Designing a minibinder against bacterial translation initiation factor eIF-2B

The starting design was a 69-residue, three-helix minibinder set against the C-terminal part of a bacterial translation initiation factor eIF-2B sequence. None of these binders was made or tested, so all structures and binding effects are predictions.

Target sequence: MKAQEVIQRIAAMEVRGGSAIGRAAVQALALAVAEYDGRDHADLRARLERTGQELLRLTPVMATVASAARGATQLLEDRIAAGASLNDIKAAFETWARDESRRSEERLDRLAEYGANVIQDGATVMTHSLSDSVLRTLRAVARQRKSIQVIASESRPLFEGRRTLEAASELGFSSQLIPDAAMASRVKDATLALVGADAILPSGAFVNKTGTCLLALAADRFGVPLYVAAETTKVDPRTIEGHPPILGERSPEELIRGWTLPRGVTVWNRFFELTPGELVEAYITEAGLVGPGSIGVFRQMGAHT

Starting binder sequence: MSEKSKILLKLLKFLHEIKIKYPKNGKKHPEKYKELRKIIFELEKIVFEELKKDIDIEELKEFIIEIFN

A model of the two together, with the target as the first chain:
Amino acid sequence: MKAQEVIQRIAAMEVRGGSAIGRAAVQALALAVAEYDGRDHADLRARLERTGQELLRLTPVMATVASAARGATQLLEDRIAAGASLNDIKAAFETWARDESRRSEERLDRLAEYGANVIQDGATVMTHSLSDSVLRTLRAVARQRKSIQVIASESRPLFEGRRTLEAASELGFSSQLIPDAAMASRVKDATLALVGADAILPSGAFVNKTGTCLLALAADRFGVPLYVAAETTKVDPRTIEGHPPILGERSPEELIRGWTLPRGVTVWNRFFELTPGELVEAYITEAGLVGPGSIGVFRQMGAHT
Amino acid sequence: MSEKSKILLKLLKFLHEIKIKYPKNGKKHPEKYKELRKIIFELEKIVFEELKKDIDIEELKEFIIEIFN
């Protein structure tokens, strides 16, 4: 597979979820280096930078993509400084991509075990959107031979909740689909709410699919704990002290498909939103459970405001 | 590590223990649960910021992981 093919899969939303997109970004960066057939380190650096910036432009919210781009730049600079040949650089990137993929899988496996330990047999788990960390947690619950009910919102406008429910059904869990607007009605019957994150601010707030804040507020209102399952690499070094991530607008067509928009009506369509850390019971990470007031300890070096 | 930081680590552990114990009653007392969680979150942030002034970030990670697990 070529680097541009991986990038196009990300752009087309064929790769879903912050962890999977992060792994794909690492793969794309390593492929860009492998495909380089020149002899000039400065030209290779420029190619790697273009690839990294394209990935960041496509997924500006994803903390894992930012981490991959920084890691790739650091690896290249370290190898050039050490006097590595082009072939040695290519080999280093191949190893880096393999190791990053393995470490990502290992982190998700550890996270999933901590997540499953929070979920008691007979629990009703309410979730929103689609997340690798949530799905892996559900698989770990099934491996522990626990029987749970899963309630998932549809997750308009792209219906990520359907994929979550397909996975829950395949695991043998009793499962229920609800419209997003019904989250407040149903959350009071849940034992806990469990969602993923695409980025975590050092302050404890997190970015996830639109609707997550509604679920969090409703859970808070009814005394239901909200857990956020996310690797520590989701703590975004780009967001410090009053500089929240840019959440971006998406195509109005996702909402209005087939509807003729009346005169004077505008569309506000955002895929991501920020949810306050005070609404989080705990972050479930590969390091274990972490309080939302302490999650900033995992912020990567080099982020300043 | 300063004596102040040792006390703050004990406080962080205590806040976590209170939070774990209270969820059993959260649905029975949702307004108290909301109030308690807000207070714990704000204290956790204050304690964390003070600890960062004295403890190296890599060392602090280890303490935080141990406290919450």

From helix 1, binder K19 and K27 made hydrogen bonds to the target backbone. On helix 2, binder K34 paired with target D220, while binder F41 and E44 lay against the target stretch from G291 to S294. Binder F48 and the nonpolar face of helix 3 covered target V290, V297 and F298. Each new design was compared with the parent sequence, meaning the best one so far.

The first design combined the binder substitutions G26S, R37K and I64L and was predicted to be tolerated, with no real gain. Serine added a hydrogen bond to the backbone of target G223, and lysine formed a salt bridge with target D220 where arginine had only grazed target E281. Leucine lost contact with target S294. These changes may have offset one another, and the parent sequence was kept.

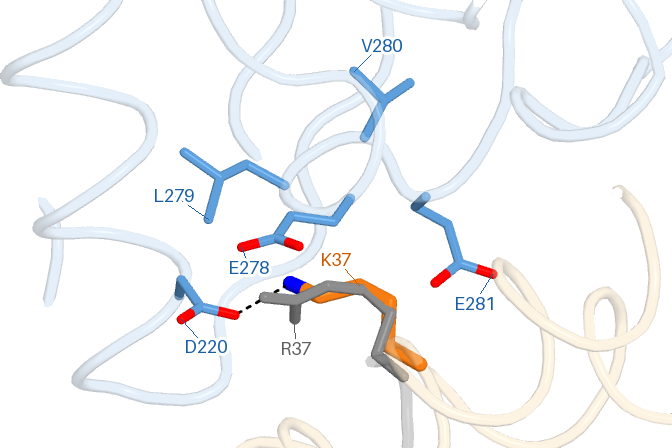
R37K near target D220, L279 and E281, with the old side chain in gray, the new one in orange and target residues in blue. Dashes in these pictures mark polar contacts in a single prediction; a bond that most other predictions lack is treated as absent in the text.

E44L alone had a strongly negative predicted effect. The glutamate had rested on target G291 and G293 and made hydrogen bonds to the backbone of G293 and S294 and to the S294 side chain. With leucine, the binder could not be placed reliably. A hydrocarbon side chain cannot make those bonds, which suggests that they helped anchor the complex.

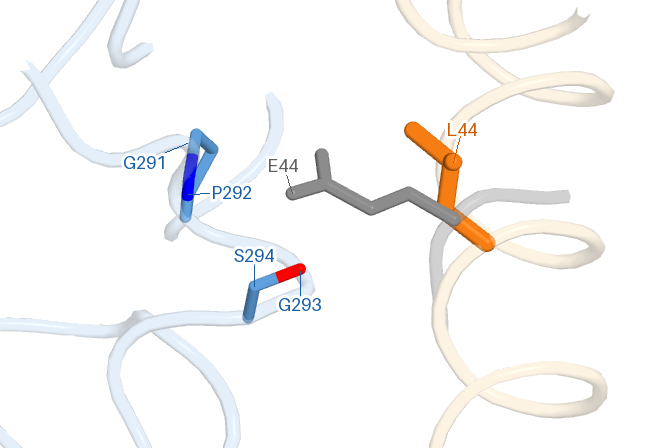
E44L beside target G291, G293 and S294.

Together, K19R, G26S and R37Q were predicted to be very damaging. Unlike lysine, arginine at position 19 made no hydrogen bond to the backbone of target E281, and neither the serine nor the glutamate found a lasting partner. Binder K27 also let go of target K188, A190 and V224, so a loosened helix 1 was a plausible cause.

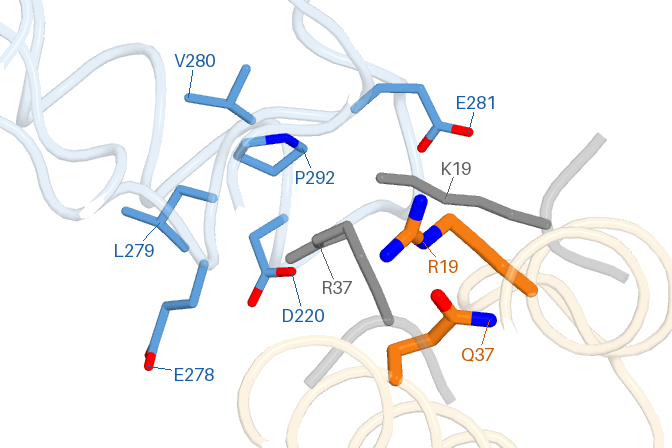
K19R and R37Q near target D220, E278 and E281.

For K19Y, K34Y and N69E, the predicted effect was sharply negative. The original residues had held the backbone of target E281, the charge of target D220 and the backbone of target L289, respectively. No dependable complex emerged, and the blame could not be divided among the three.

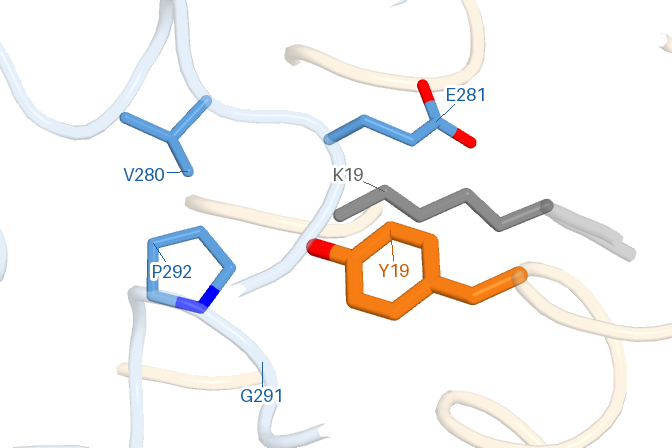
K19Y beside target V280, E281 and P292.

K34R was predicted to be advantageous. Lysine had engaged only target D220, whereas arginine lay against both D220 and R221 and made a hydrogen bond to the backbone of the latter. Its longer reach and extra hydrogen-bond donors probably outweighed the nearby positive charge of target R221. This design became the parent sequence.

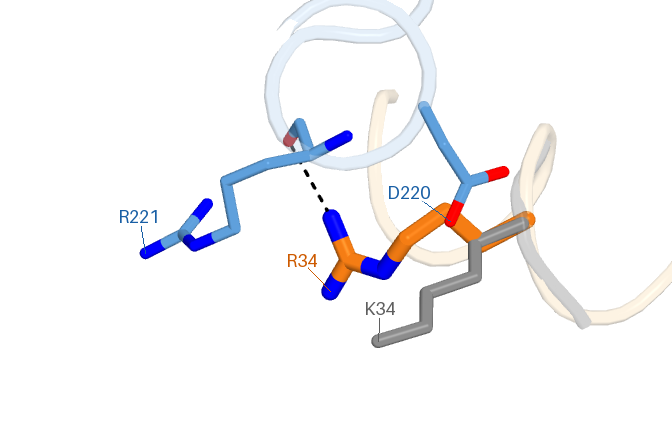
K34R with target D220 and R221.

I64L, made alone on the new parent sequence, had a negative predicted effect. Isoleucine had touched target S294 and V297, but leucine reached only V297, and binder E44 lost its bond to the backbone of target S294. Despite some new contacts elsewhere, moving the side chain's branch point seemed to worsen the fit in this background.

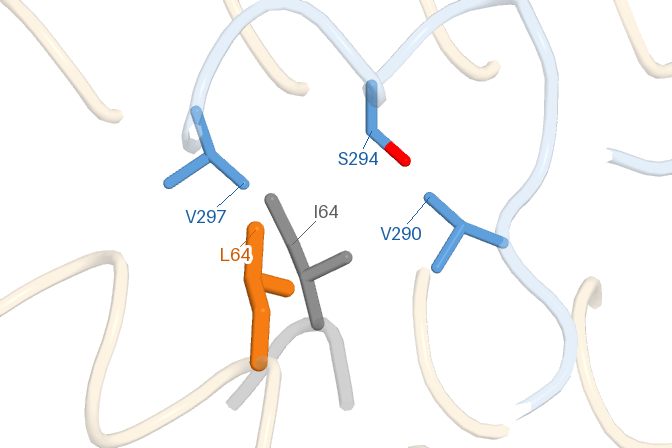
I64L among target V290, S294 and V297.

I20R was predicted to be damaging. Neither residue made steady contact with the target, so direct contacts did not explain the result. Elsewhere, binder R37 switched its salt bridge from target E281 to D220, and binder R34 stopped leaning on target R221.

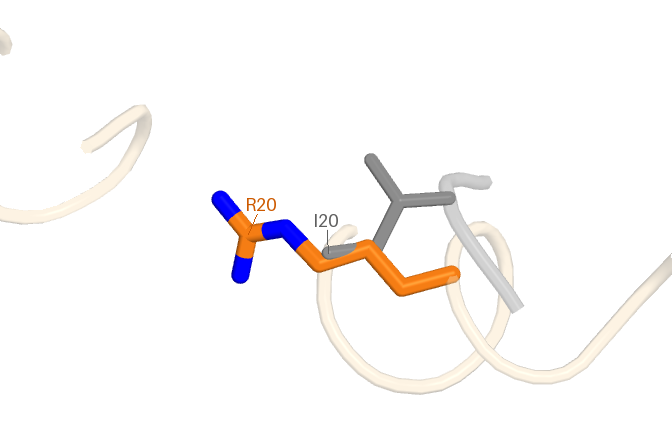
I20R, with no target residue close enough to be drawn.

The combination of K27Y, F41I and L60F was predicted to be highly damaging. Tyrosine lay against target K188 and F222 but lacked lysine's hydrogen bonds to the backbone of target K188 and A190. The smaller isoleucine at position 41 kept target E278 and P292 but lost G277 and G293. Position 60 touched target V297 either way, making the other two substitutions the likelier causes.

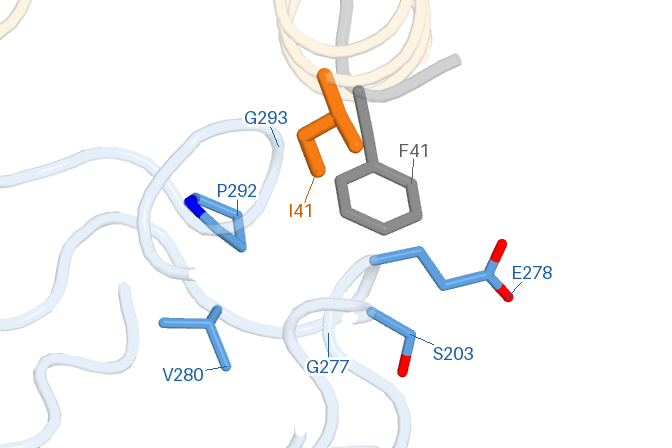
F41I against target G277, E278, P292 and G293.

With L60F, I64V and N69Q, the predicted effect was negative. Both nonpolar replacements kept their target partners. Asparagine, however, had sat on target G288 and bonded to the backbone of target L289, while the longer glutamine only brushed target Y114 and A287. That lost bond may have mattered, although it was not tested separately.

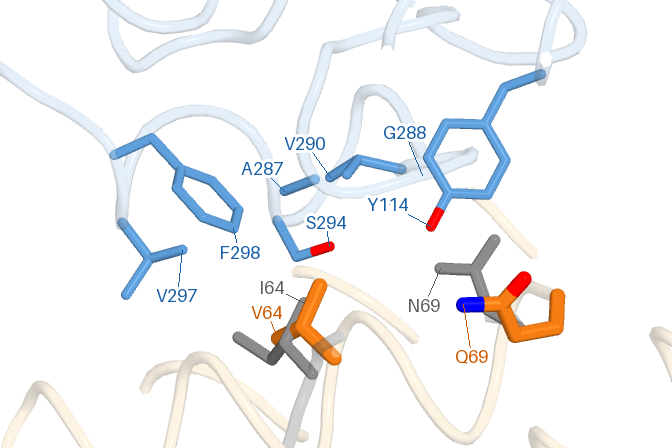
I64V and N69Q near target A287, G288, S294 and V297.

F41Y, E44R and F68Q together had a large negative predicted effect. Tyrosine preserved the ring's contacts and added a hydrogen bond to the backbone of target S203. Arginine lost all of the glutamate's hydrogen bonds to target G293 and S294, and glutamine kept target V290 but lost G291. The charge reversal was a likely contributor, since arginine cannot accept hydrogen bonds from backbone amides as a carboxylate can.

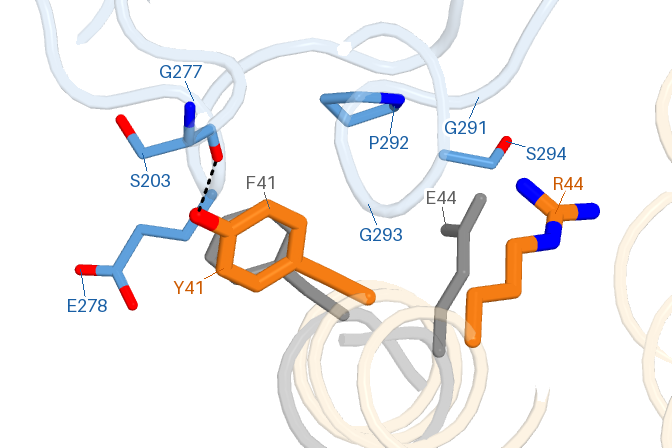
F41Y and E44R near target S203, P292, G293 and S294.

A design carrying F41W, E44L and N69M was predicted to be severely damaging. It gave no trustworthy placement on the target. Two side chains that had bonded to the target backbone were now nonpolar, and the ring at position 41 was larger. E44L alone had already had this effect, so the other substitutions could not be judged.

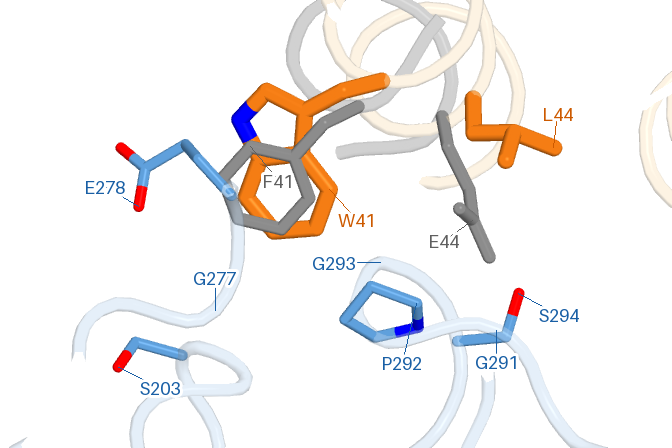
F41W and E44L beside target E278, G291, G293 and S294.

The predicted effect of R34E, F41W and I65P was strongly negative, and no reliable complex was obtained. Glutamate would be expected to repel target D220, and tryptophan might crowd the site at target P292. Proline could distort helix 3 where isoleucine had met target A287 and F298. Any of these might have been responsible.

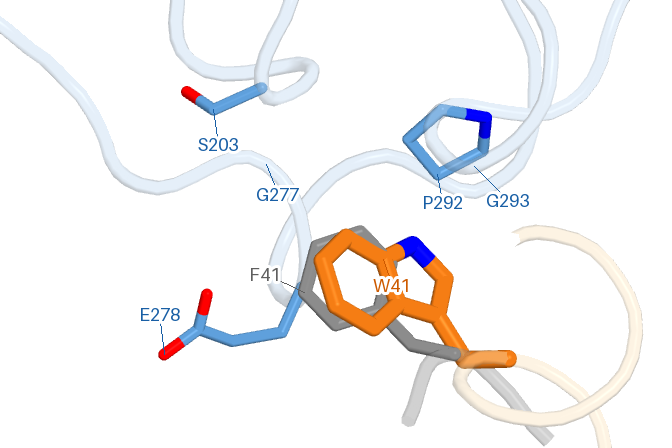
F41W near target G277, E278, P292 and G293.

H16W, P23A and F68Y were jointly predicted to be advantageous. Histidine had made no lasting contact, but the larger tryptophan reached target A282 and L289. Tyrosine kept phenylalanine's contacts with target V290 and G291, extended to L289 and made a hydrogen bond to target S294, although binder E44 lost its bond to that serine's backbone. Alanine only skimmed target P225 and E281, so the two aromatic residues probably supplied the gain, though neither was isolated. All three substitutions joined K34R in the parent sequence.

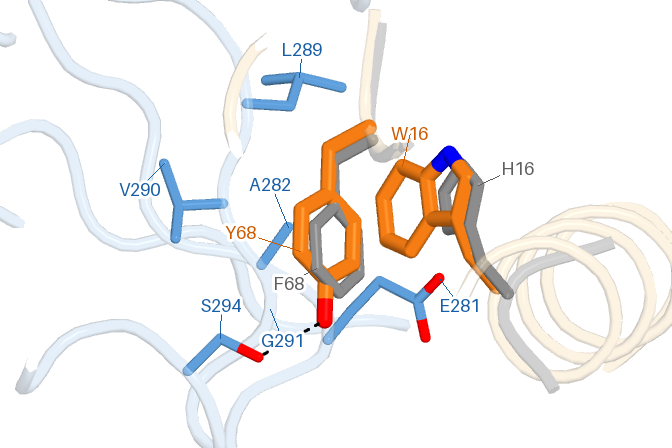
F68Y and H16W with target A282, L289, V290 and S294.

R37K, I46E and I64L were predicted to be tolerated as a group, with essentially no change. Lysine kept arginine's salt bridge to target D220 and its contact with target L279, but not its bond to the backbone of target E278. Position 46 stayed out of the interface. This time leucine retained both target S294 and V297, perhaps explaining why it did no evident harm. The substitutions were not carried forward.

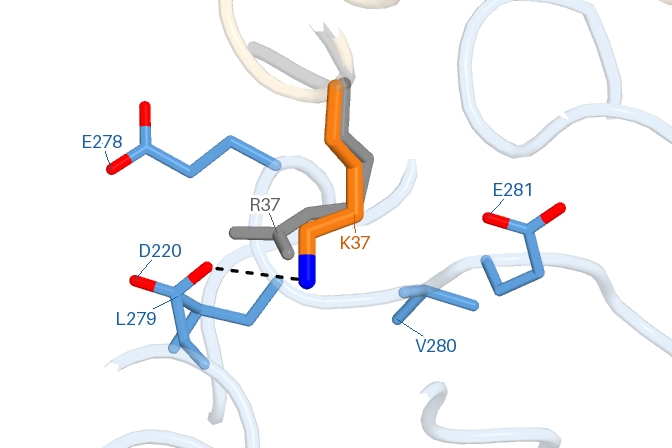
R37K beside target D220, E278 and L279.

For I64W, I65V and N69W, the predicted effect was heavily negative. Position 64 lost target V297, and the shorter valine lost target F298. Tryptophan at position 69 touched target G288 and L289 without asparagine's hydrogen bond. Binder Y68 also came away from target L289 and V290, suggesting that helix 3 no longer sat closely on this surface.

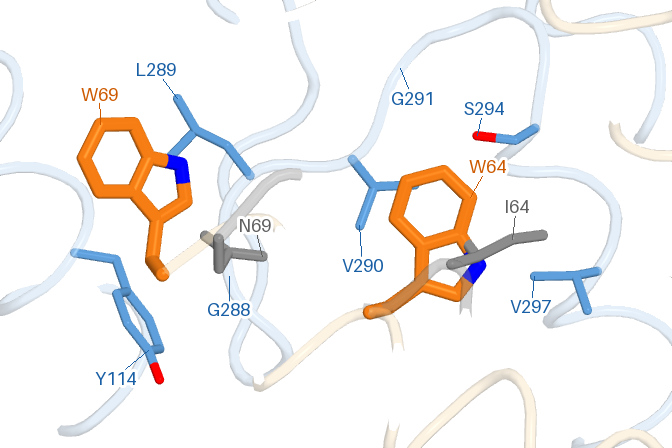
N69W and I64W near target G288, L289, S294 and V297.

The best design overall carried H16W, P23A, K34R and F68Y. It was predicted to be far better than the start, and its interface was modelled with confidence.

Final binder sequence: MSEKSKILLKLLKFLWEIKIKYAKNGKKHPEKYRELRKIIFELEKIVFEELKKDIDIEELKEFIIEIYN

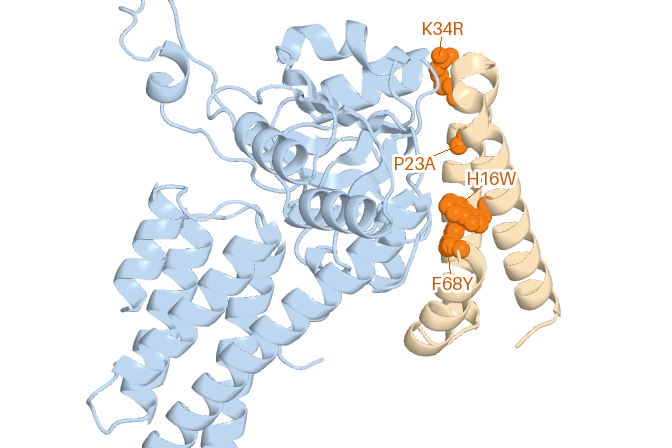
The whole final complex, with the target in pale blue, the binder in pale orange and the side chains that differ from the start as orange spheres.

Against this target, the predictions favored a binder that combined hydrogen bonds to exposed backbone with closely fitted nonpolar contacts. Glutamate at binder position 44, facing target G293, had the clearest support among the original polar anchors, while the evidence for binder K19, K27 and N69 came from combined substitutions. Arginine was preferred at position 34, beside target D220. The favored aromatic residues were phenylalanine at 41 over target P292, tryptophan at 16 against target L289, and tyrosine at 68 reaching target S294. Isoleucines at 64 and 65 suited target V297 and F298, with leucine at 64 tolerated only in some backgrounds.

The predictions disfavored leucine at binder position 44 and arginine at 20. They also went against combinations that reversed the charge at 34 or 44, removed the bonds to the target backbone, or put proline or tryptophan into the contact face of helix 3.